The target is the AbiEi antitoxin C-terminal domain-containing protein from Actinomycetes.

Target sequence: MAVVTKLERLREFALDQHGFVTSAQAADEGVSHAELSTMVSRDRLERPVRGVYRVPQVAETEYDEYQLAVLWTGVPEAHLSHDTALAAWEVSDINPSRIHLTVARHRRLRRAGGERYVVHYDDLDSDRVTWWQGIPIADVTAAIGQCIASGVPSYLIRQALDRAGRTSRLLVPDRERLTQELEVRDGGA

Starting minibinder sequence: MLTPEEKKELLEILLPKAQEKFGVSDNFVYWMRQFFGGPGDPTKEIFEEQLEILDELEEVVKKGGDLEDLREVFRKTRKLFRKYLKSQQ

Folding the sequences together gives this model.
């Protein structure tokens, strides 16, 4: 019967999150903030942002930045959204320069280090949040609606409606509703 | 065997009790809700394993399990989540 070290517990947890773990998640695993600080000082962990740690033994992936963006918010409902979600689902040629995140409308994020993020404050039905590469993300239907509301150019939204429809990622009633929402937006002059 | 609706109902009873009794984070509770009760469409095998984990969670919460018992439920849930993610590839 092997004794599992606290660092090993963090590593197992971090496998689900591209090598990251938050202070709160570490506490759930029985690792105190003081122990985290000691592990960082001894080069057993990295701390890319306040309250978020990385286990260096977990291999880096191209998705690490997206997982870090979500965890950076410090709130449980945070998800990849808008332009980032359309790009992630590969339903549009959209190419955002910043990572788009959504948190609840009542939130007021006051954290340093968010210069590469666009934070949206809006409520989204939890039934519309799913996983992409194990990272919370708006589903295709919600992402298109978010992009309509935020002013993304119409040709990118029409691409998304067409590609998502052709690949069965978008139900016909949702496609019809979103198409009407786009027409209302575009004809509101 | 529980239906998907009964699974979700049991989860909503157990998670607040676990949080009250053991003090687990809001992030974990939210994540558990998303995995067990969210829009995911699990295979039959994964659904059955989710039910086994919920039975264990119920034992820990209602029949006097301790924090280490709860952490074991967490570990099993994370292993199942990794299996679920692989099934989506």
């Amino acid at each position: 019967m092997a004794v599992v070290t606290k660092l090993e517990r963090l590593r197992e947890f971090a496998l689900d999150q591209h090598g990251f773990v938050t202070s709160a998640q570490a506490a759930d695993e029985g690792v105190s903030h003081a122990e985290l600080s000691t592990m960082v000082s001894r080069d057993r962990l990295e701390r890319p942002v306040r309250g978020v740690y990385r286990v260096p033994q977990v291999a880096e992936t191209e998705y690490d930045e997206y997982q870090l963006a979500v965890l950076w918010t410090g709130v449980p409902e945070a998800h990849l959204s808008h332009d980032t979600a359309l790009a992630a689902w590969e339903v549009s040629d959209i190419n955002p320069s910043r990572i788009h995140l959504t948190v609840a409308r009542h939130r007021r994020l006051r954290r340093a280090g968010g210069e590469r993020y666009v934070v949206h404050y809006d409520d989204l039905d939890s039934d519309r949040v799913t996983w992409w590469q194990g990272i919370p993300i708006a589903d295709v239907t919600a992402a298109i609606g978010q992009c309509i509301a935020s002013g993304v150019p119409s040709y990118l939204i029409r691409q998304a409606l067409d590609r998502a429809g052709r690949t069965s990622r978008l139900l016909v009633p949702d496609r019809e509703r979103l198409t009407q929402e786009l027409e209302v937006r575009d004809g509101g002059a | 065997m529980l239906t998907p609706e009964e699974k979700k109902e049991l989860l909503e009873i157990l998670l607040p009790k676990a949080q009250e009794k053991f003090g687990v984070s809001d992030n974990f509770v939210y994540w558990m809700r998303q995995f067990f009760g969210g829009p995911g469409d699990p295979t039959k095998e994964i659904f059955e394993e989710q039910l086994e984990i919920l039975d264990e969670l119920e034992e820990v919460v209602k029949k006097g399990g301790d924090l280490e018992d709860l952490r074991e439920v967490f570990r099993k849930t994370r292993k199942l989540f990794r299996k679920y993610l692989k099934s989506q590839q």

All structures and binding effects described here are computed by a prediction model, and none comes from an experiment.

The first variant changes the starting binder, our initial template, from F to Q at position 81 in helix 4. F81 rests against the target's W131 and G134. Predicted affinity falls sharply, and the model cannot place the binder with confidence. A likely reason is that a smaller, polar amide covers the tryptophan less well than an aromatic ring does. The template keeps F81.

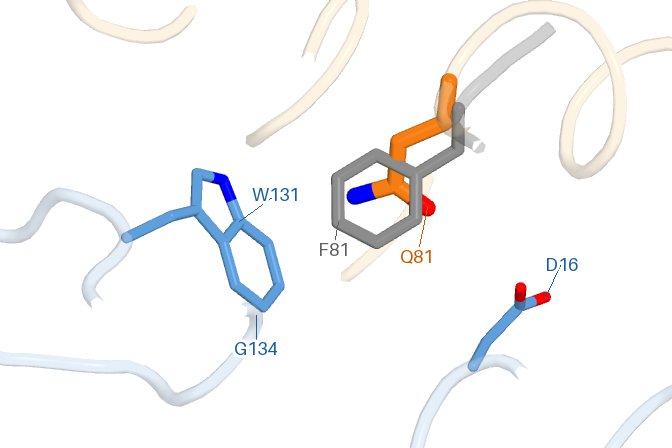
F to Q at binder position 81 near the target's D16, W131 and G134, with the old side chain gray, the new one orange and target residues blue. The close-ups each come from a single predicted structure, whose polar contacts are dashed; only those that persist from model to model count as bonds in the text.

The next edit is N to Y at position 27 in helix 2, where the asparagine only grazes the target's P76. This is predicted to boost binding. Y27 lies against the target's A24, Q25, G74, V75 and P76 and hydrogen bonds to the backbone of V75. Elsewhere, the binder's W31 gains contact with the target's W131, while its Q34 and L85 lose contacts. The tyrosine probably fills space that asparagine leaves empty, burying its ring while anchoring itself with a polar bond. This variant becomes the template.

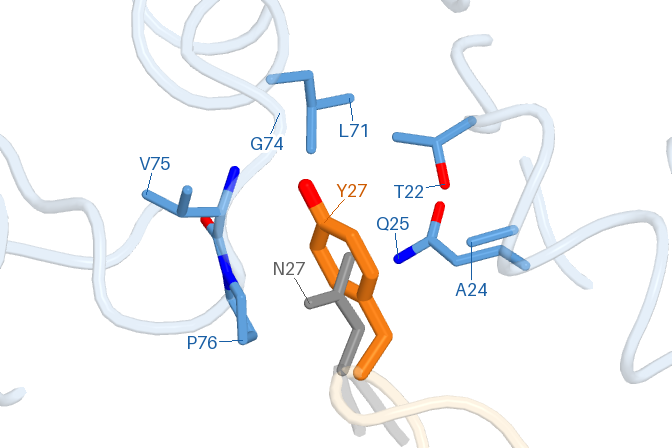
N to Y at binder position 27, with the target's T22, A24, Q25, L71, G74, V75 and P76.

Two edits now come together: W to V at position 31 in helix 2 and F to V at position 74 in helix 4. W31 touches the target's W131, and F74 touches its F13. The pair is expected to hurt badly, and no reliable binding arrangement emerges. Valine has far less reach than either ring, so gaps may open at the interface or inside the binder, though the two edits cannot be judged separately. Neither is kept.

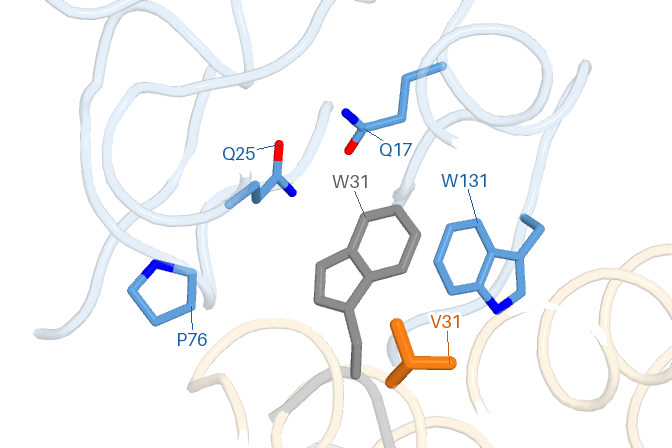
W to V at binder position 31, overlaid on the template's pose, with the target's Q17, Q25, P76 and W131.

Another variant combines R to M at position 78 with F to M at position 81. R78, in helix 4, forms salt bridges with the target's E12, D16 and E29 and leans on its F13, while F81 meets its W131. Together the edits are predicted to diminish binding greatly. M78 touches F13 and D16 but cannot form salt bridges, and M81 still reaches W131. The cost may lie in the lost charge, the lost ring or both, and a new salt bridge from the binder's K8 to the target's D127 does not offset it. The template stands.

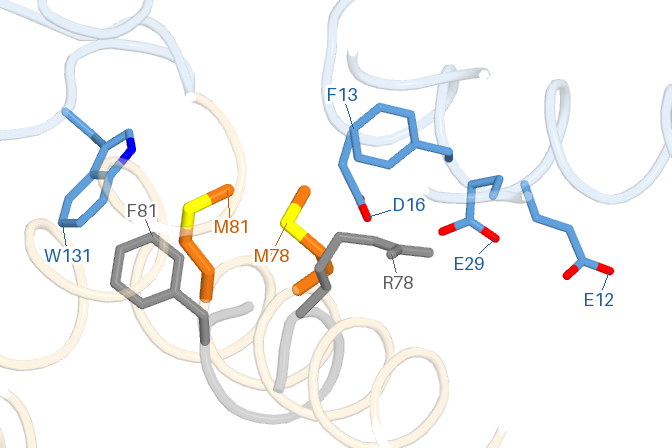
R to M at binder position 78 and F to M at position 81, with the target's E12, F13, D16, E29 and W131.

At position 82 in helix 4, the edit is R to H. The arginine lies against the target's D16 and forms a salt bridge with it. Predicted affinity drops steeply. H82 remains in contact with D16, but the salt bridge is gone. Histidine is shorter and mostly uncharged at neutral pH, which probably makes it a poor partner for this acidic spot. R82 stays.

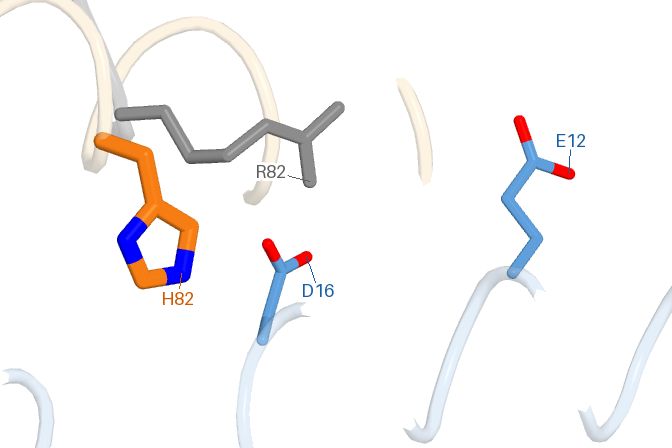
R to H at binder position 82, with the target's E12 and D16.

Next comes F to Y at position 35 in helix 2, where the ring sits against the target's W131. The edit is expected to hurt a great deal. Y35 still meets W131, and the only loss is a contact between the binder's R82 and the target's D16, so the contacts do not explain an effect this large. The added hydroxyl may lack room or a bonding partner. The template retains F35.

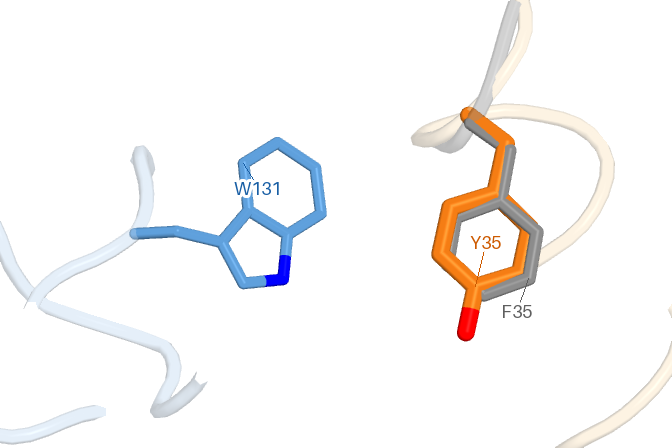
F to Y at binder position 35, with the target's W131.

In the loop before helix 2, a variant tries S to M at position 25. S25 hydrogen bonds to the target's D28 through both its backbone and its side chain. The model predicts much weaker binding. M25 touches D28, but those hydrogen bonds disappear. A small hydroxyl side chain beside a backbone amide is a classic way to hold a carboxylate, and bulky, nonpolar methionine likely disrupts that arrangement. The edit is dropped.

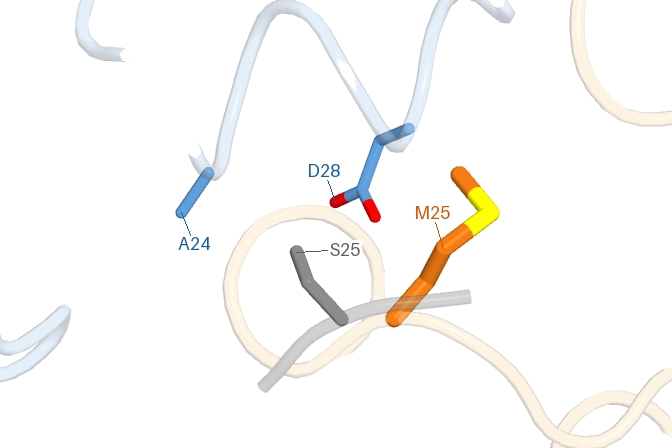
S to M at binder position 25, with the target's A24 and D28.

The following variant pairs Y to T at position 27 with Q to F at position 34, both in helix 2. Y27 occupies the target patch around A24, Q25 and G74 to P76, whereas Q34 only brushes the target's S126, V129 and W131. Predicted affinity falls a long way. The binder shifts on the target, with F34 settling against W131, G134 and P136 and T27 keeping only faint contacts. Losing the tyrosine anchor is a plausible cause, but the new ring at 34 could also push the binder out of place. Both edits are discarded.

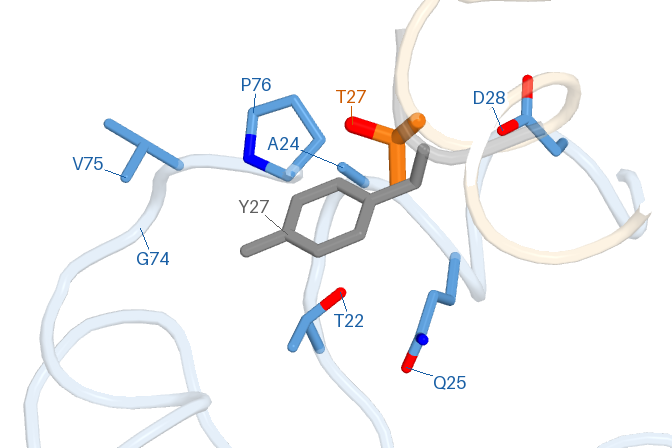
Y to T at binder position 27, with the target's T22, A24, Q25, D28, G74, V75 and P76.

Now Y to L at position 30 in helix 2 accompanies R to Q at position 78. Y30 rests on the target's P76 and E77, and R78 bridges to its E12, D16 and E29. Predicted binding is essentially unchanged. L30 covers the same residues as the tyrosine, while Q78 loses the salt bridges and only skims F13 and D16. The binder's Y27 and R82 gain hydrogen bonds to the target backbone at G74 and E12, respectively, which may compensate. The salt bridges at 78 thus appear dispensable, at least in this combination. With no clear gain, the template stays.

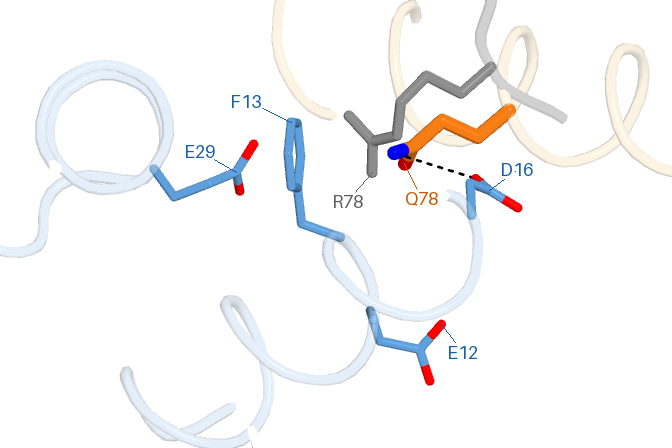
R to Q at binder position 78, with the target's E12, F13, D16 and E29.

S to M at position 25 returns, this time with R to Y at position 78. The serine hydrogen bonds to the target's D28, and the arginine pairs with the acids around its F13. This combination is predicted to diminish binding markedly. M25 again loses its hydrogen bonds, Y78 keeps only the contact with F13, and the binder's F74 comes away from that residue. Since the edit at 25 is predicted to be very harmful alone, the result says little about tyrosine at 78. Neither is adopted.

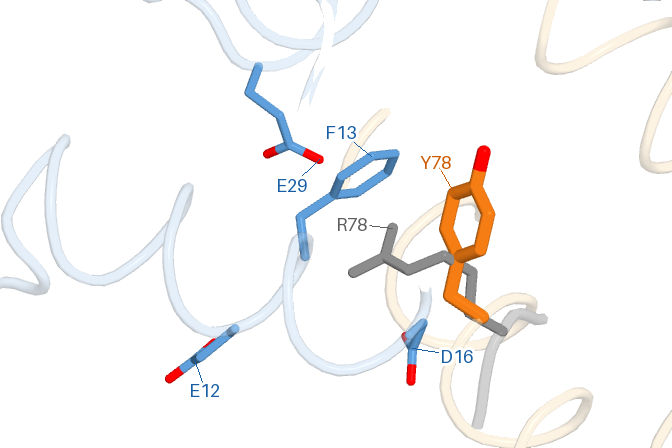
R to Y at binder position 78, with the target's E12, F13, D16 and E29.

At position 28 in helix 2, the edit is F to K. The phenylalanine has only glancing contact with the target's D28. Predicted affinity holds about level. K28 lies against D28 and forms a salt bridge with the target's E29, but the binder's W31 and F74 lose their contacts with the target's W131 and F13. The gains and losses may cancel, and an exposed salt bridge often adds little because water competes for both charges. F28 remains in the template.

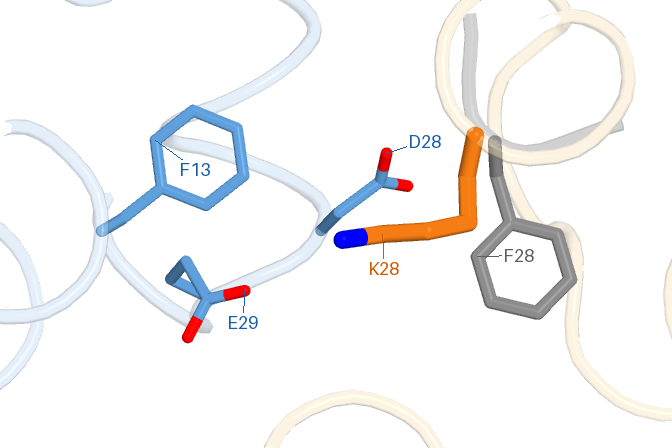
F to K at binder position 28, with the target's F13, D28 and E29.

Another pairing is Y to L at position 27 with R to Y at position 78. Y27 is nestled by the target's P76 and bonded to the backbone of V75, while R78 faces the target's E12, D16 and E29. The edits are expected to hurt severely, and the modelled placement becomes unreliable. Leucine has neither the flat ring nor the hydroxyl of tyrosine, so the anchor at 27 is probably lost, although Y78 may contribute too. The template is unchanged.

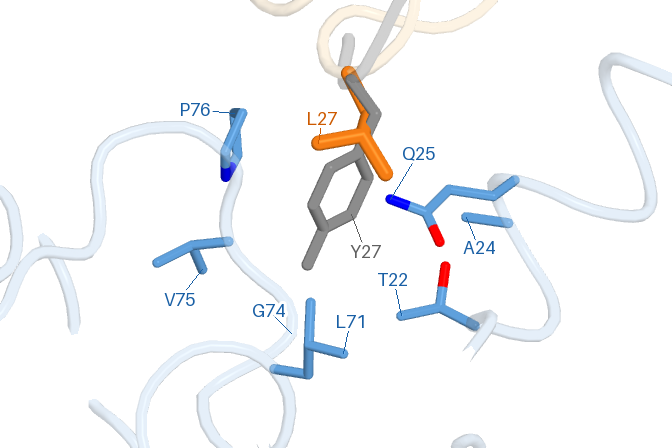
Y to L at binder position 27, with the target's T22, A24, Q25, L71, G74, V75 and P76.

Within helix 4, a variant joins R to Y at position 71 with R to E at position 82. R71 hydrogen bonds to the backbone of the target's D28 and touches E29, though it also sits near the like-charged R9 of the target. R82 pairs with the target's D16. Predicted affinity plunges, leaving no trustworthy model of the complex. E82 would put a negative charge beside D16, which fits the earlier result with histidine, but the share due to Y71 is unknown. Both arginines stay.

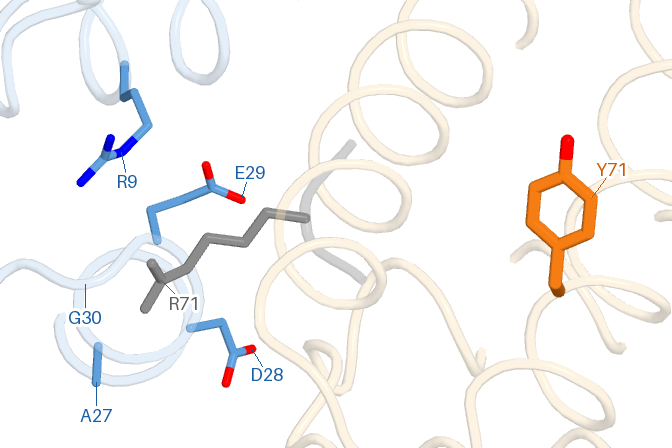
R to Y at binder position 71, overlaid on the template's pose, with the target's R9, A27, D28, E29 and G30.

Next, V to H at loop position 24 comes with Q to W at position 34. V24 lightly contacts the target's D28, and Q34 lightly contacts its S126, V129 and W131. The pair is predicted to diminish binding heavily, and the model finds no convincing fit. Both replacements are bulkier and may crowd the interface, a reminder that a light contact need not mean spare room. Neither edit is tested alone, and neither is carried forward.

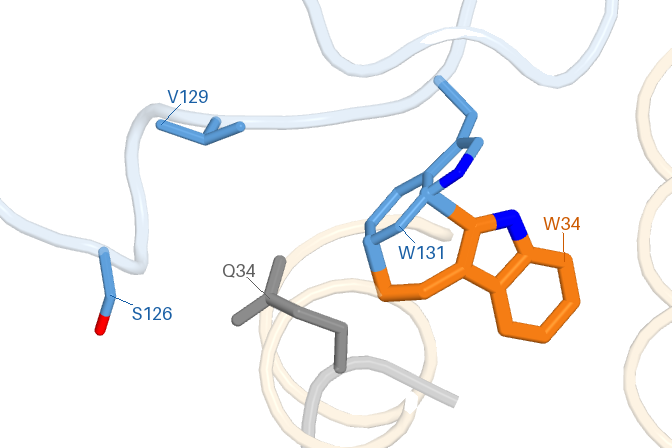
Q to W at binder position 34, with the target's S126, V129 and W131.

A further variant makes P to R at position 4 in helix 1 and F to R at position 81. P4 has no consistent contact with the target, while F81 lies on the target's W131. These edits are predicted to boost binding strongly. R81 keeps the contact with W131 and adds a hydrogen bond to the backbone of G134, while R4 makes no lasting contact. The binder's V24, Q34 and P39 also gain contacts with the target's D28, W131 and V129, respectively, though its W31 leaves W131.

Arginine offers a long, flat-tipped cation that can lie against tryptophan and donate hydrogen bonds, a combination that glutamine and methionine lack. That makes R81 the likelier contributor, but R4 could act through overall charge or the helix itself, and the two are not separated. Both edits enter the template.

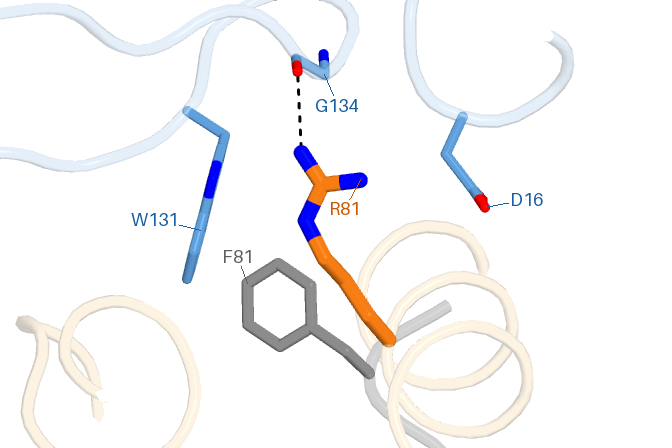
F to R at binder position 81, with the target's D16, W131 and G134.

On this template, the next edit is L to E at position 85 in helix 4, where the leucine touches the target's W131. It is expected to hurt substantially. E85 still meets W131, but the binder's R81 and R82 lose their hydrogen bonds to the target backbone at G134 and E12. A carboxylate is a poor match for a tryptophan face, and it may also draw the nearby arginines away from the target. L85 is retained.

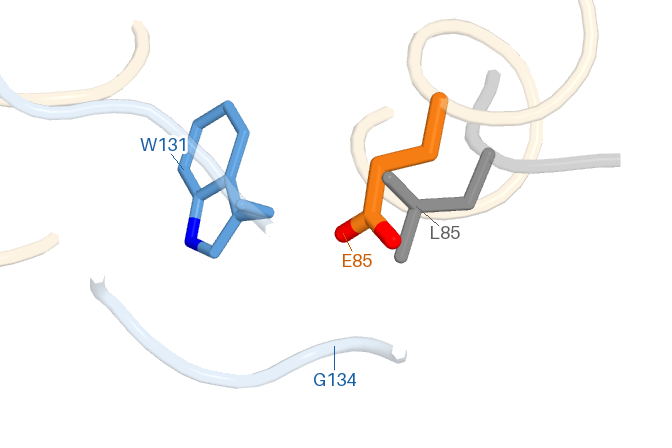
L to E at binder position 85, with the target's W131 and G134.

The best design overall carries P to R at position 4, N to Y at position 27 and F to R at position 81. Its predicted binding is far stronger than that of the starting design, and its interface is modelled with confidence.

Final sequence: MLTREEKKELLEILLPKAQEKFGVSDYFVYWMRQFFGGPGDPTKEIFEEQLEILDELEEVVKKGGDLEDLREVFRKTRKLRRKYLKSQQ

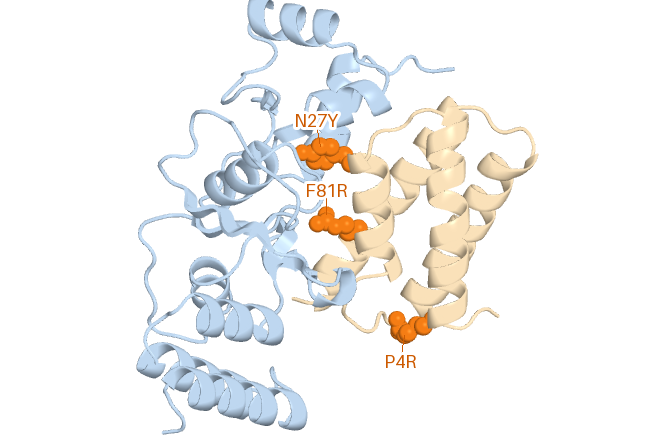
The final complex, with the target pale blue, the binder pale orange and the side chains that differ from the start shown as orange spheres.

The predictions favor a binder that holds several target patches at once. Near the target's A24, Q25 and G74 to P76, they favor tyrosine at binder position 27, supplying both a ring and hydrogen bonds to backbone. The target's D28 is best served by a small hydrogen bond donor, serine at 25. Around the target's W131, they favor phenylalanine at 35, leucine at 85 and, as tested alongside R4, arginine at 81, with the binder's Q34 and Y84 completing the cover.

The target's acidic D16 calls for a positive charge at binder position 82. The binder's R71, F74 and R78 also line the target surface around F13 and E29, although glutamine at 78 with leucine at 30 is tolerated, as is lysine at 28. The predictions argue against methionine at 25, tyrosine at 35, glutamine at 81, histidine at 82 and glutamate at 85. On the weaker evidence of paired edits, they also discourage smaller side chains at 27, 31 and 74, bulky rings at 34, and an acid facing the target's D16.